# Shaping a nanobody against a bacterial HMA domain

The target is a bacterial protein containing an HMA (heavy-metal-associated) domain. The site is a face of its beta sheet, where charged side chains lie beside a phenylalanine, together with the chain's C-terminal tail. All structures and binding effects here are computed predictions, with no experiments behind them.

Target sequence: MKPFISLLTSLLLFAVSPGWAGAPQVVEIEVTGMTCPFCVYGTEKKLNKLQGVESADVSLKNKRARIFMKQGKSADLKAIRKAIVDAGFTPGEVIFQPDGSAK

Starting nanobody: QVQLQESGGGLVQAGGSLRLSCAASRSLDDFTITNWYRQPPGMQRELVATIYRGGGINYADSVKGRFTISRDRARNTVYLQMNSLKPEDTGVYYCNAKKYPWGSGDVEQYWGQGTQVTVSS

Modelled complex:
């Protein structure tokens, strides 16, 4: 049971190999104030235009945005929050997620 | 119960083209990410191409400019167009879909059975 946790740790070390070229960052951020379906589209569009963003999803039901960064790019939380504010909404708490790759 | 079914593999001469299809048993919008992986003979499985629900696309360096990932939402199908094929592109190609939870939770993964691609010199 515990020996496989050590192997998983080694796999995670390989996935996060030295330097910034490890797994791409995935950021999840709360977004409050979205009350219409078209608000979701506008917010997604602004987030997708940010430098270093590979793709962004916005969920009205979950009141959250999820941003996948390009490999080697760190999330610019100031820019992400500004894009949400510019879309007319209020950014909230940030969660960093693993990218879910096999590494 | 998600099912992914690959098709379009086969034997082709170097320089040729193939188009792989990955038919999903549900809407592609249920997945956050859809990938093509490949496993060359005697090697570990490697990522080839990625398409995000939000429209982002990424390729492995070894296939950039030769392979194109695309999707048809109406048919719940993701494609991999493979042009200018090389012998090193030989392997079993797998479709993979990931569903990220909102908030905490585990990423769900689904795999197809694979389709063989063989590129002869």
């Amino acid at each position: 049971m515990k020996p496989f946790i050590s192997l998983l740790t080694s796999l995670l070390l390989f996935a996060v190999s030295p330097g910034w070229a490890g797994a791409p960052q995935v950021v999840e951020i709360e977004v409050t104030g979205m009350t219409c379906p078209f608000c979701v589209y506008g917010t997604e569009k602004k987030l997708n235009k940010l430098q270093g963003v590979e793709s962004a999803d916005v969920s009205l039901k979950n009141k959250r945005a999820r941003i996948f960064m390009k490999q080697g790019k760190s999330a610019d939380l100031k820019a992400i929050r500004k894009a949400i504010v510019d879309a007319g909404f209020t950014p909230g708490e940030v969660i960093f997620q693993p990218d879910g790759s096999a590494k | 119960q998600v099912q992914l079914q690959e098709s379009g593999g086969g034997l082709v001469q170097a320089g040729g083209s193939l188009r792989l299809s990955c038919a999903a048993s549900r809407s592609l919008d249920d997945f956050t990410i859809t990938n093509w992986y490949r496993q060359p003979p005697g090697m570990q499985r490697e990522l080839v191409a990625t398409i995000y629900r939000g429209g982002g696309i990424n390729y492995a360096d070894s296939v950039k400019g030769r392979f194109t990932i695309s999707r048809d939402r109406a048919r719940n199908t993701v494609y991999l167009q493979m042009n200018s094929l090389k012998p090193e592109d030989t392997g079993v190609y797998y479709c993979n879909a990931k569903k990220y939870p909102w908030g905490s939770g585990d990423v769900e993964q689904y795999w197809g059975q694979g389709t063989q691609v063989t590129v002869s010199s």

Numbering runs sequentially along each chain, without an antibody scheme. Residues belong to the nanobody unless marked as the target's. Each variant is built from and compared with the baseline, the best design so far.

## CDR2 and CDR3 on the sheet

The first variant is Y52E+R53E+Y100I+W102Y. In the CDR2 loop, Y52 rests on target E54, S55 and F68, and R53 forms a salt bridge with target D57. In CDR3, Y100 touches target R66, F68 and the tail, while W102 spreads across target E28, D57, S59, N62 and R64 through R66. Predicted binding is far weaker, and the nanobody has no reliable placement. Shrinking aromatics while adding acids near target E54 and D57 may cost both packing and charge complementarity.

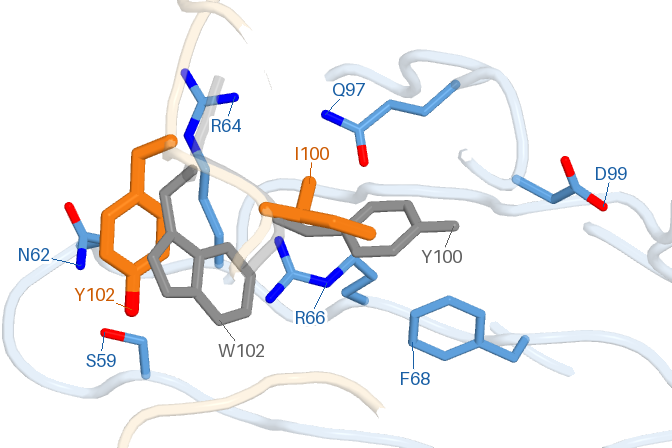
W102Y and Y100I overlaid on the baseline pose, with old side chains gray, new ones orange and target residues, including R64, R66 and F68, blue. Here and below, any dashes link polar atoms that lie close in one sampled model; the text follows the consensus of the predictions, so the two can differ.

G56Q+Y100N changes a CDR2 glycine that grazes target E54 and S55, and the tyrosine linking sheet and tail. The result is far inferior by the score. No convincing complex emerges, perhaps because asparagine cannot cover target F68 as a ring does.

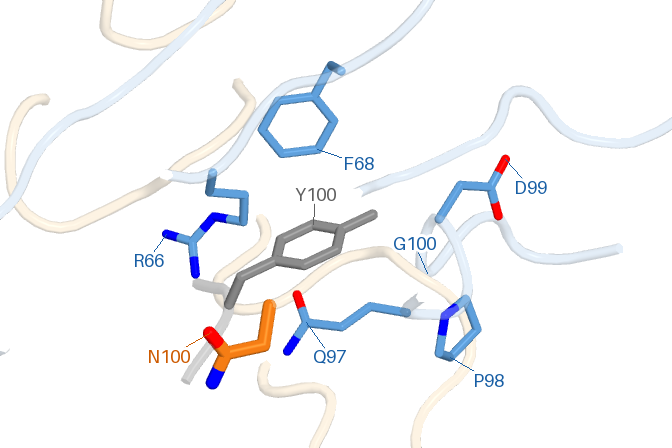
Y100N on the baseline pose, near target R66, F68 and Q97 through G100.

Y52K+I57R+K98R+W102Y alters two aromatics on the sheet, along with I57, which brushes target E54, and K98, which hydrogen-bonds to the backbone of target G100. Predicted binding falls sharply, leaving the pose uncertain. Extra positive charge near target E54 apparently cannot make up for what is removed.

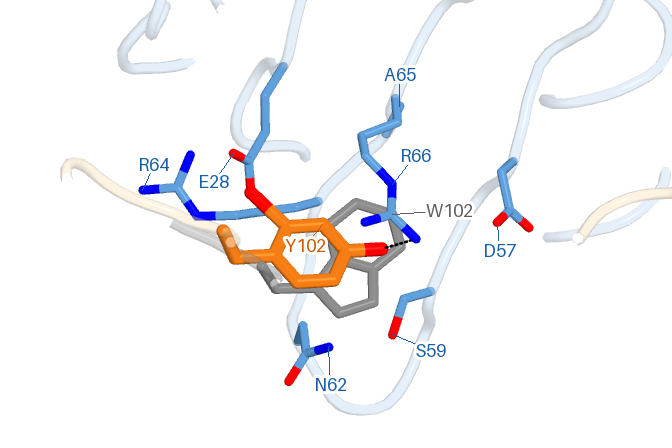
W102Y among target E28, D57, S59, N62 and R64 through R66.

Y100D+G103R replaces the tyrosine on target R66 and F68, and a glycine whose backbone bonds to target E28 and Q97. Modelled binding is much weaker, with no dependable pose. Aspartate lacks the ring's broad surface, and arginine may crowd the loop.

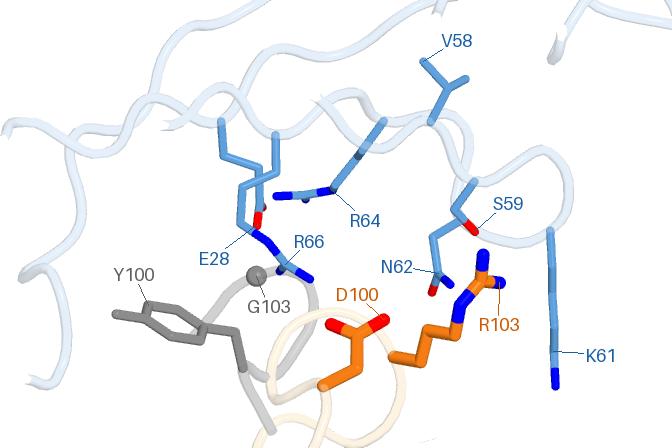
Y100D and G103R on the baseline pose, with target E28, N62, R64 and R66.

## The edge of the sheet and the tail

In I57T+N58S+K98L+P101H, the first two positions lightly touch target E54, K98 holds target G100, and the backbone of P101 bonds to target R66. Predicted binding is about the same, so the baseline stays. L98 has no lasting contact, H101 only skims target E28 and R66, and Y100 and G103 each lose a hydrogen bond to the tail. Those bonds seem dispensable.

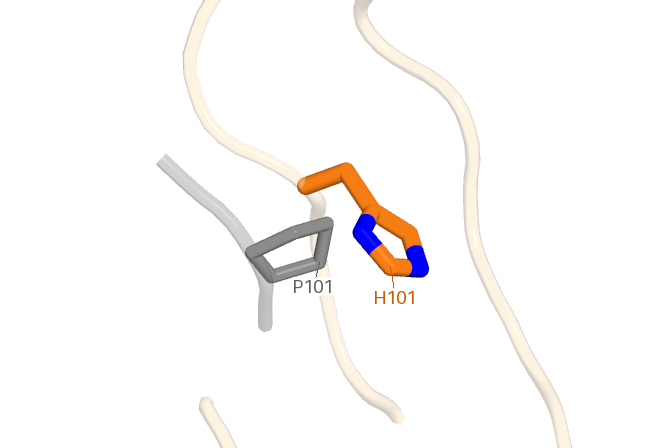
P101H, with no target residue near enough to draw.

G54N+K98L+P101H+D106N repeats the substitutions facing target G100 and R66. It also changes G54, which grazes target N48 and S55 through D57, and D106, which has no steady partner. Predicted binding is stronger, and this becomes the baseline. N54 hydrogen-bonds to target S55 and the backbone of target A56. Along the tail, L98 meets target G100, the H101 backbone bonds to target Q97, framework Y37 reaches target A102, and Y100 shifts its contacts toward target Q97 and P98. N106 stays free. The amide of N54 suits a polar strand and plausibly contributes, though it is never tested alone.

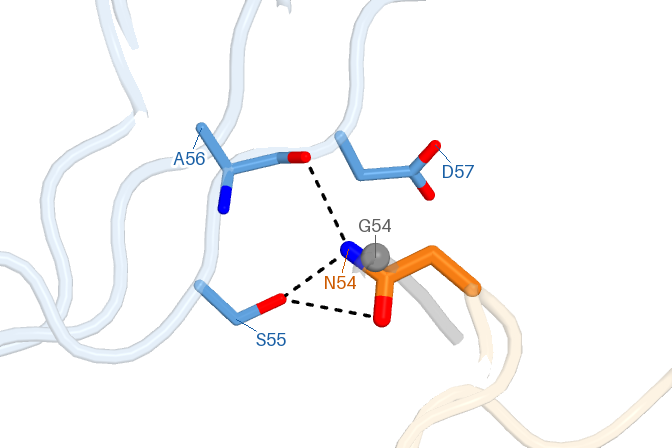
G54N beside target S55, A56 and D57.

## The CDR3 tip and neighboring loops

W102Q+G103Q+S104E+G105V rewrites the loop tip. Here W102 lies across the sheet, the G103 and S104 backbones bond to target E28 and Q97 respectively, and G105 skims the tail. By the score, the variant is far inferior. Its placement is unresolved, possibly because both the large ring and the glycines' flexibility are gone.

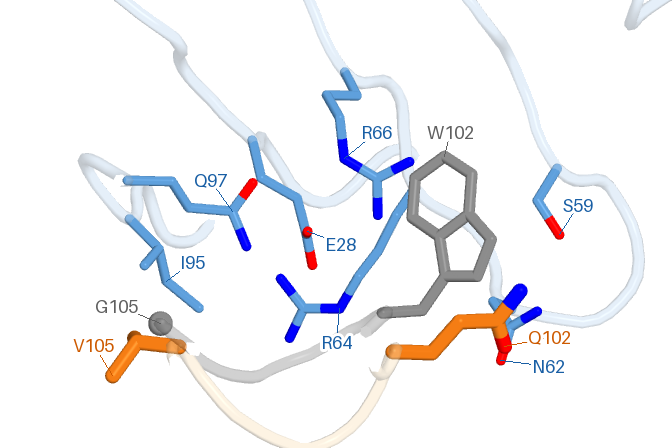
W102Q and G105V on the baseline pose, near target E28, R64, R66, I95 and Q97.

I33L+N54Y+Y100G+G103T changes two residues touching target F68, I33 in CDR1 and Y100, plus the hydrogen-bonding N54 and G103. Computed binding is far weaker, and no trustworthy pose remains. Removing the Y100 side chain could leave a cavity, though the other substitutions may matter too.

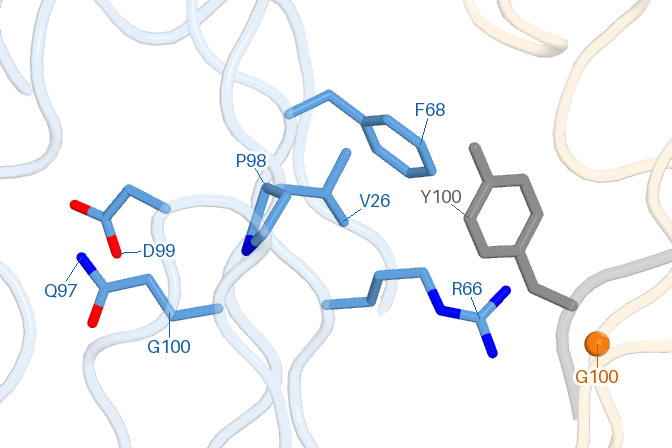
Y100G with target V26, R66, F68 and Q97 through G100.

G56V+S104K replaces a glycine that now has no steady contact and a serine whose backbone bonds to target Q97. It is superior by the score, and both substitutions carry forward. V56 rests against target S55, K104 keeps the backbone bond, and Y52 gains a hydrogen bond to target E54, while Y100 loses one to target R66. Valine may help by filling space beside the strand.

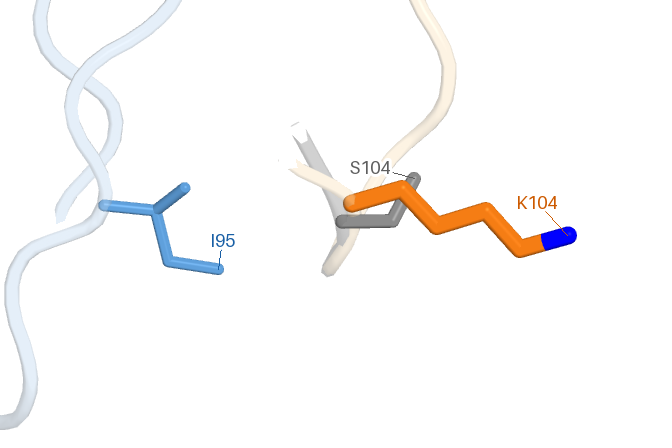
S104K near target I95.

## Around target F68

Y52E+N58Y+Y100F+G103Y alters both tyrosines on target F68, along with N58, now against target E54, and G103, bonded to target E28. Predicted binding weakens greatly, without a settled pose. Phenylalanine keeps the ring at position 100, so the cause could be its missing hydroxyl, an acid beside target E54 or added bulk elsewhere.

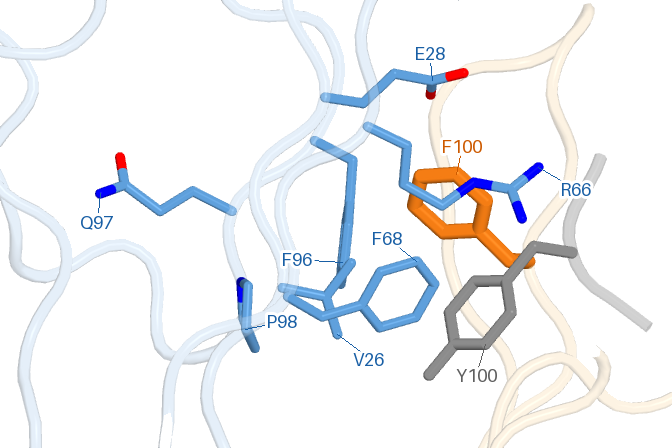
Y100F amid target V26, E28, R66, F68 and F96 through P98.

Y52W+L98V+W102D changes residues lying on target F68, on target G100 and across the sheet, respectively. This proves far inferior by the score and yields no clear placement. Aspartate might seem suited to target R64 and R66, but it offers little surface and may be repelled by target E28 and D57.

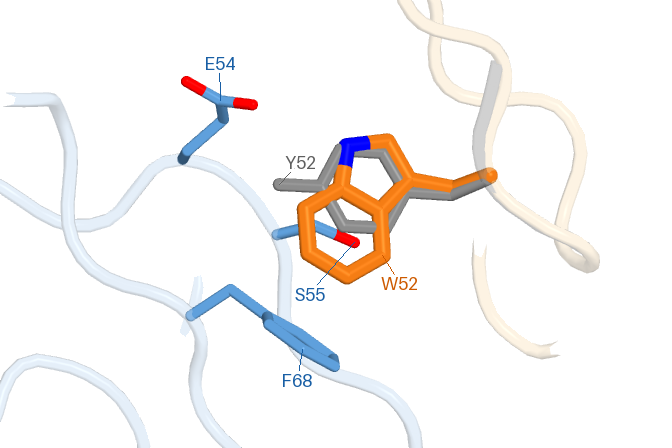
Y52W on the baseline pose, beside target E54, S55 and F68.

Y52V+G103S+K104M+G105Y replaces the ring on target E54, S55 and F68, and the tip residues facing target E28 and the tail. Binding is predicted to be much weaker, and the pose is in doubt. Y100 and W102 are intact, which suggests they need support from Y52, the loop tip or both.

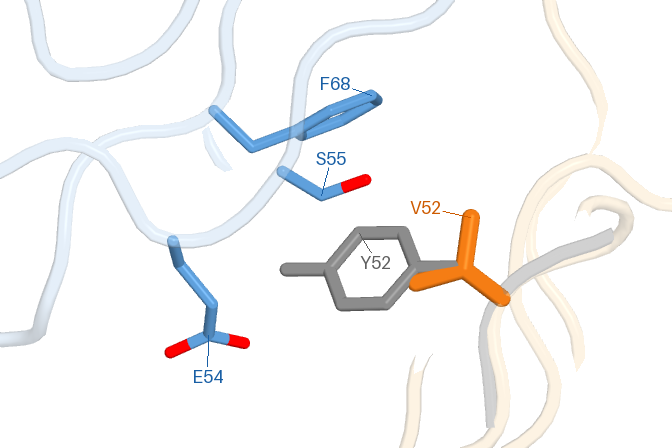
Y52V on the baseline pose, with target E54, S55 and F68.

## The tail and the adjoining strands

G105P+V107K+E108D changes a glycine skimming target I95 through P98, a valine on target P98, and a glutamate with no steady partner. Predicted binding is stronger, making this the baseline. K107 still lies against target P98, but adds a salt bridge to target D99 and hydrogen bonds to the backbone of target D99 and S101. The N106 backbone bonds to target Q97 as H101 lets go, and Q109 meets target A102. P105 touches only lightly and D108 stays free. Lysine's long, charged side chain is a likely contributor, although proline may also steady the loop.

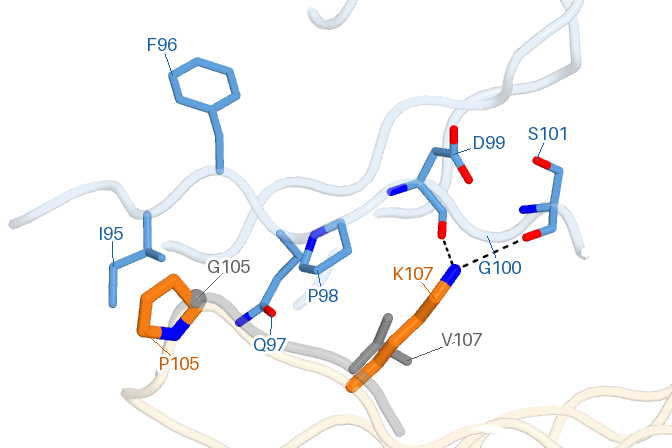
V107K and G105P along target I95 through S101.

In T32Q+R53L, the original threonine touches target F68, while the arginine pairs with target D57 but sits near the like-charged target R66. Predicted binding is weaker. Q32 reaches target R66 and F68, L53 makes no lasting contact, and Q109 leaves target A102. The salt bridge probably outweighs any repulsion.

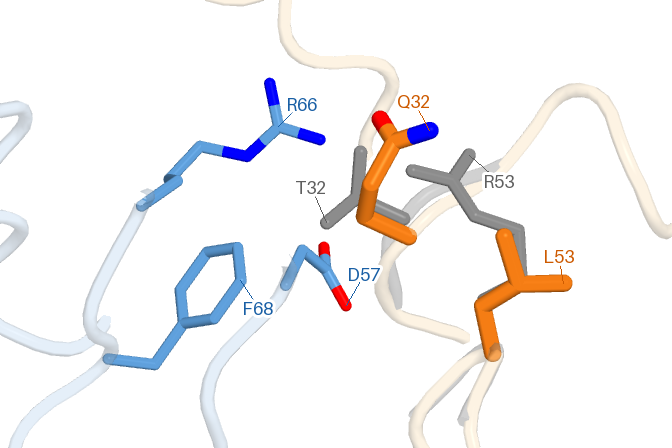
T32Q and R53L near target D57, R66 and F68, with the baseline overlaid on the variant's pose.

K104L+P105S+N106G replaces two residues whose backbones bond to target Q97, and the lightly touching proline between them. The variant is far inferior by the score. L104 finds target I95, but both backbone bonds vanish, Y100 loses target Q97, and Y37 releases target A102. A floppier loop may hold the tail less well.

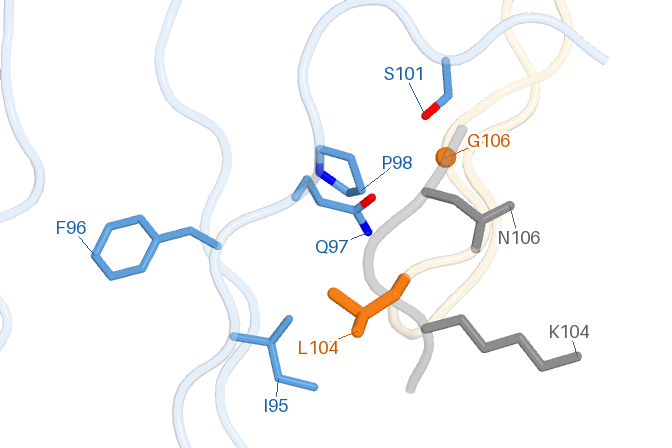
K104L and N106G with target I95 through P98 and S101.

W102F+G103P+P105G+N106D changes the tryptophan on the sheet, the proline by the tail, and residues whose backbones bond to target E28 and Q97. Modelled binding is far weaker, with no reliable pose. Phenylalanine covers less than tryptophan, and proline has no backbone NH to offer target E28, so either could contribute.

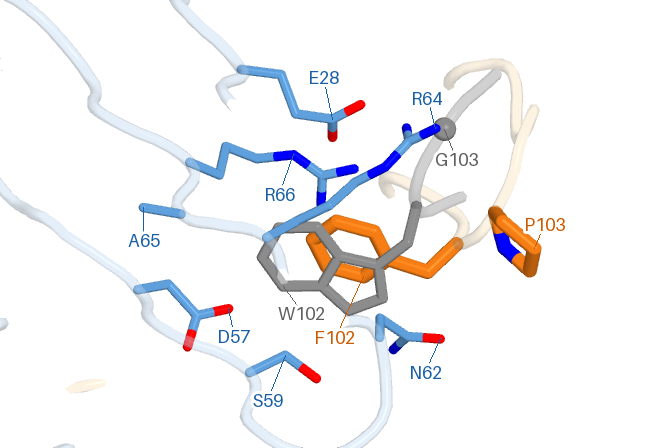
W102F and G103P among target E28, D57, S59, N62 and R64 through R66.

## The whole interface

The best design carries G54N+G56V+K98L+P101H+S104K+G105P+D106N+V107K+E108D. Its predicted binding is far stronger than the starting nanobody's, and its interface is modelled with confidence.

Final nanobody: QVQLQESGGGLVQAGGSLRLSCAASRSLDDFTITNWYRQPPGMQRELVATIYRNGVINYADSVKGRFTISRDRARNTVYLQMNSLKPEDTGVYYCNALKYHWGKPNKDQYWGQGTQVTVSS

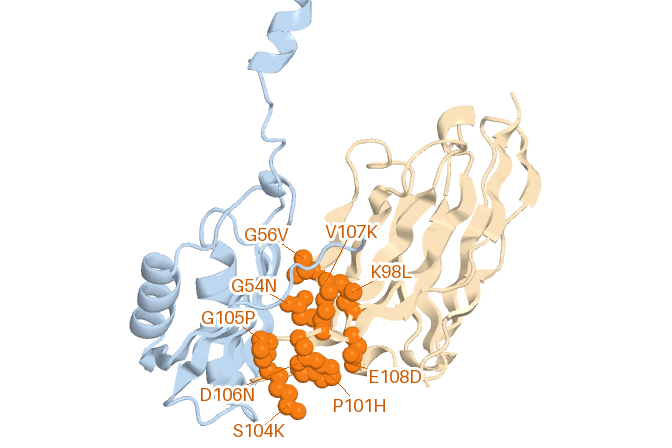
The final complex, with the target pale blue, the nanobody pale orange and substituted side chains as orange spheres.

The predictions favor an aromatic core, with Y52 and Y100 on target F68 and W102 across the sheet, followed by glycine at 103. Every variant that alters this core fares far worse, although substitutions always come in groups, so no single residue is proven essential.

Around the core, they favor arginine at 53 for target D57, a hydrogen-bonding amide at 54 and a compact nonpolar side chain at 56 for target S55. On the tail, they favor lysine at 107 for target D99, backbone bonds from 104 and 106 to target Q97, and the framework rings Y37 and W111 against target A102. They argue against shrinking the core aromatics, placing acids beside target E54 and D57, and loosening the stretch of CDR3 that holds the tail.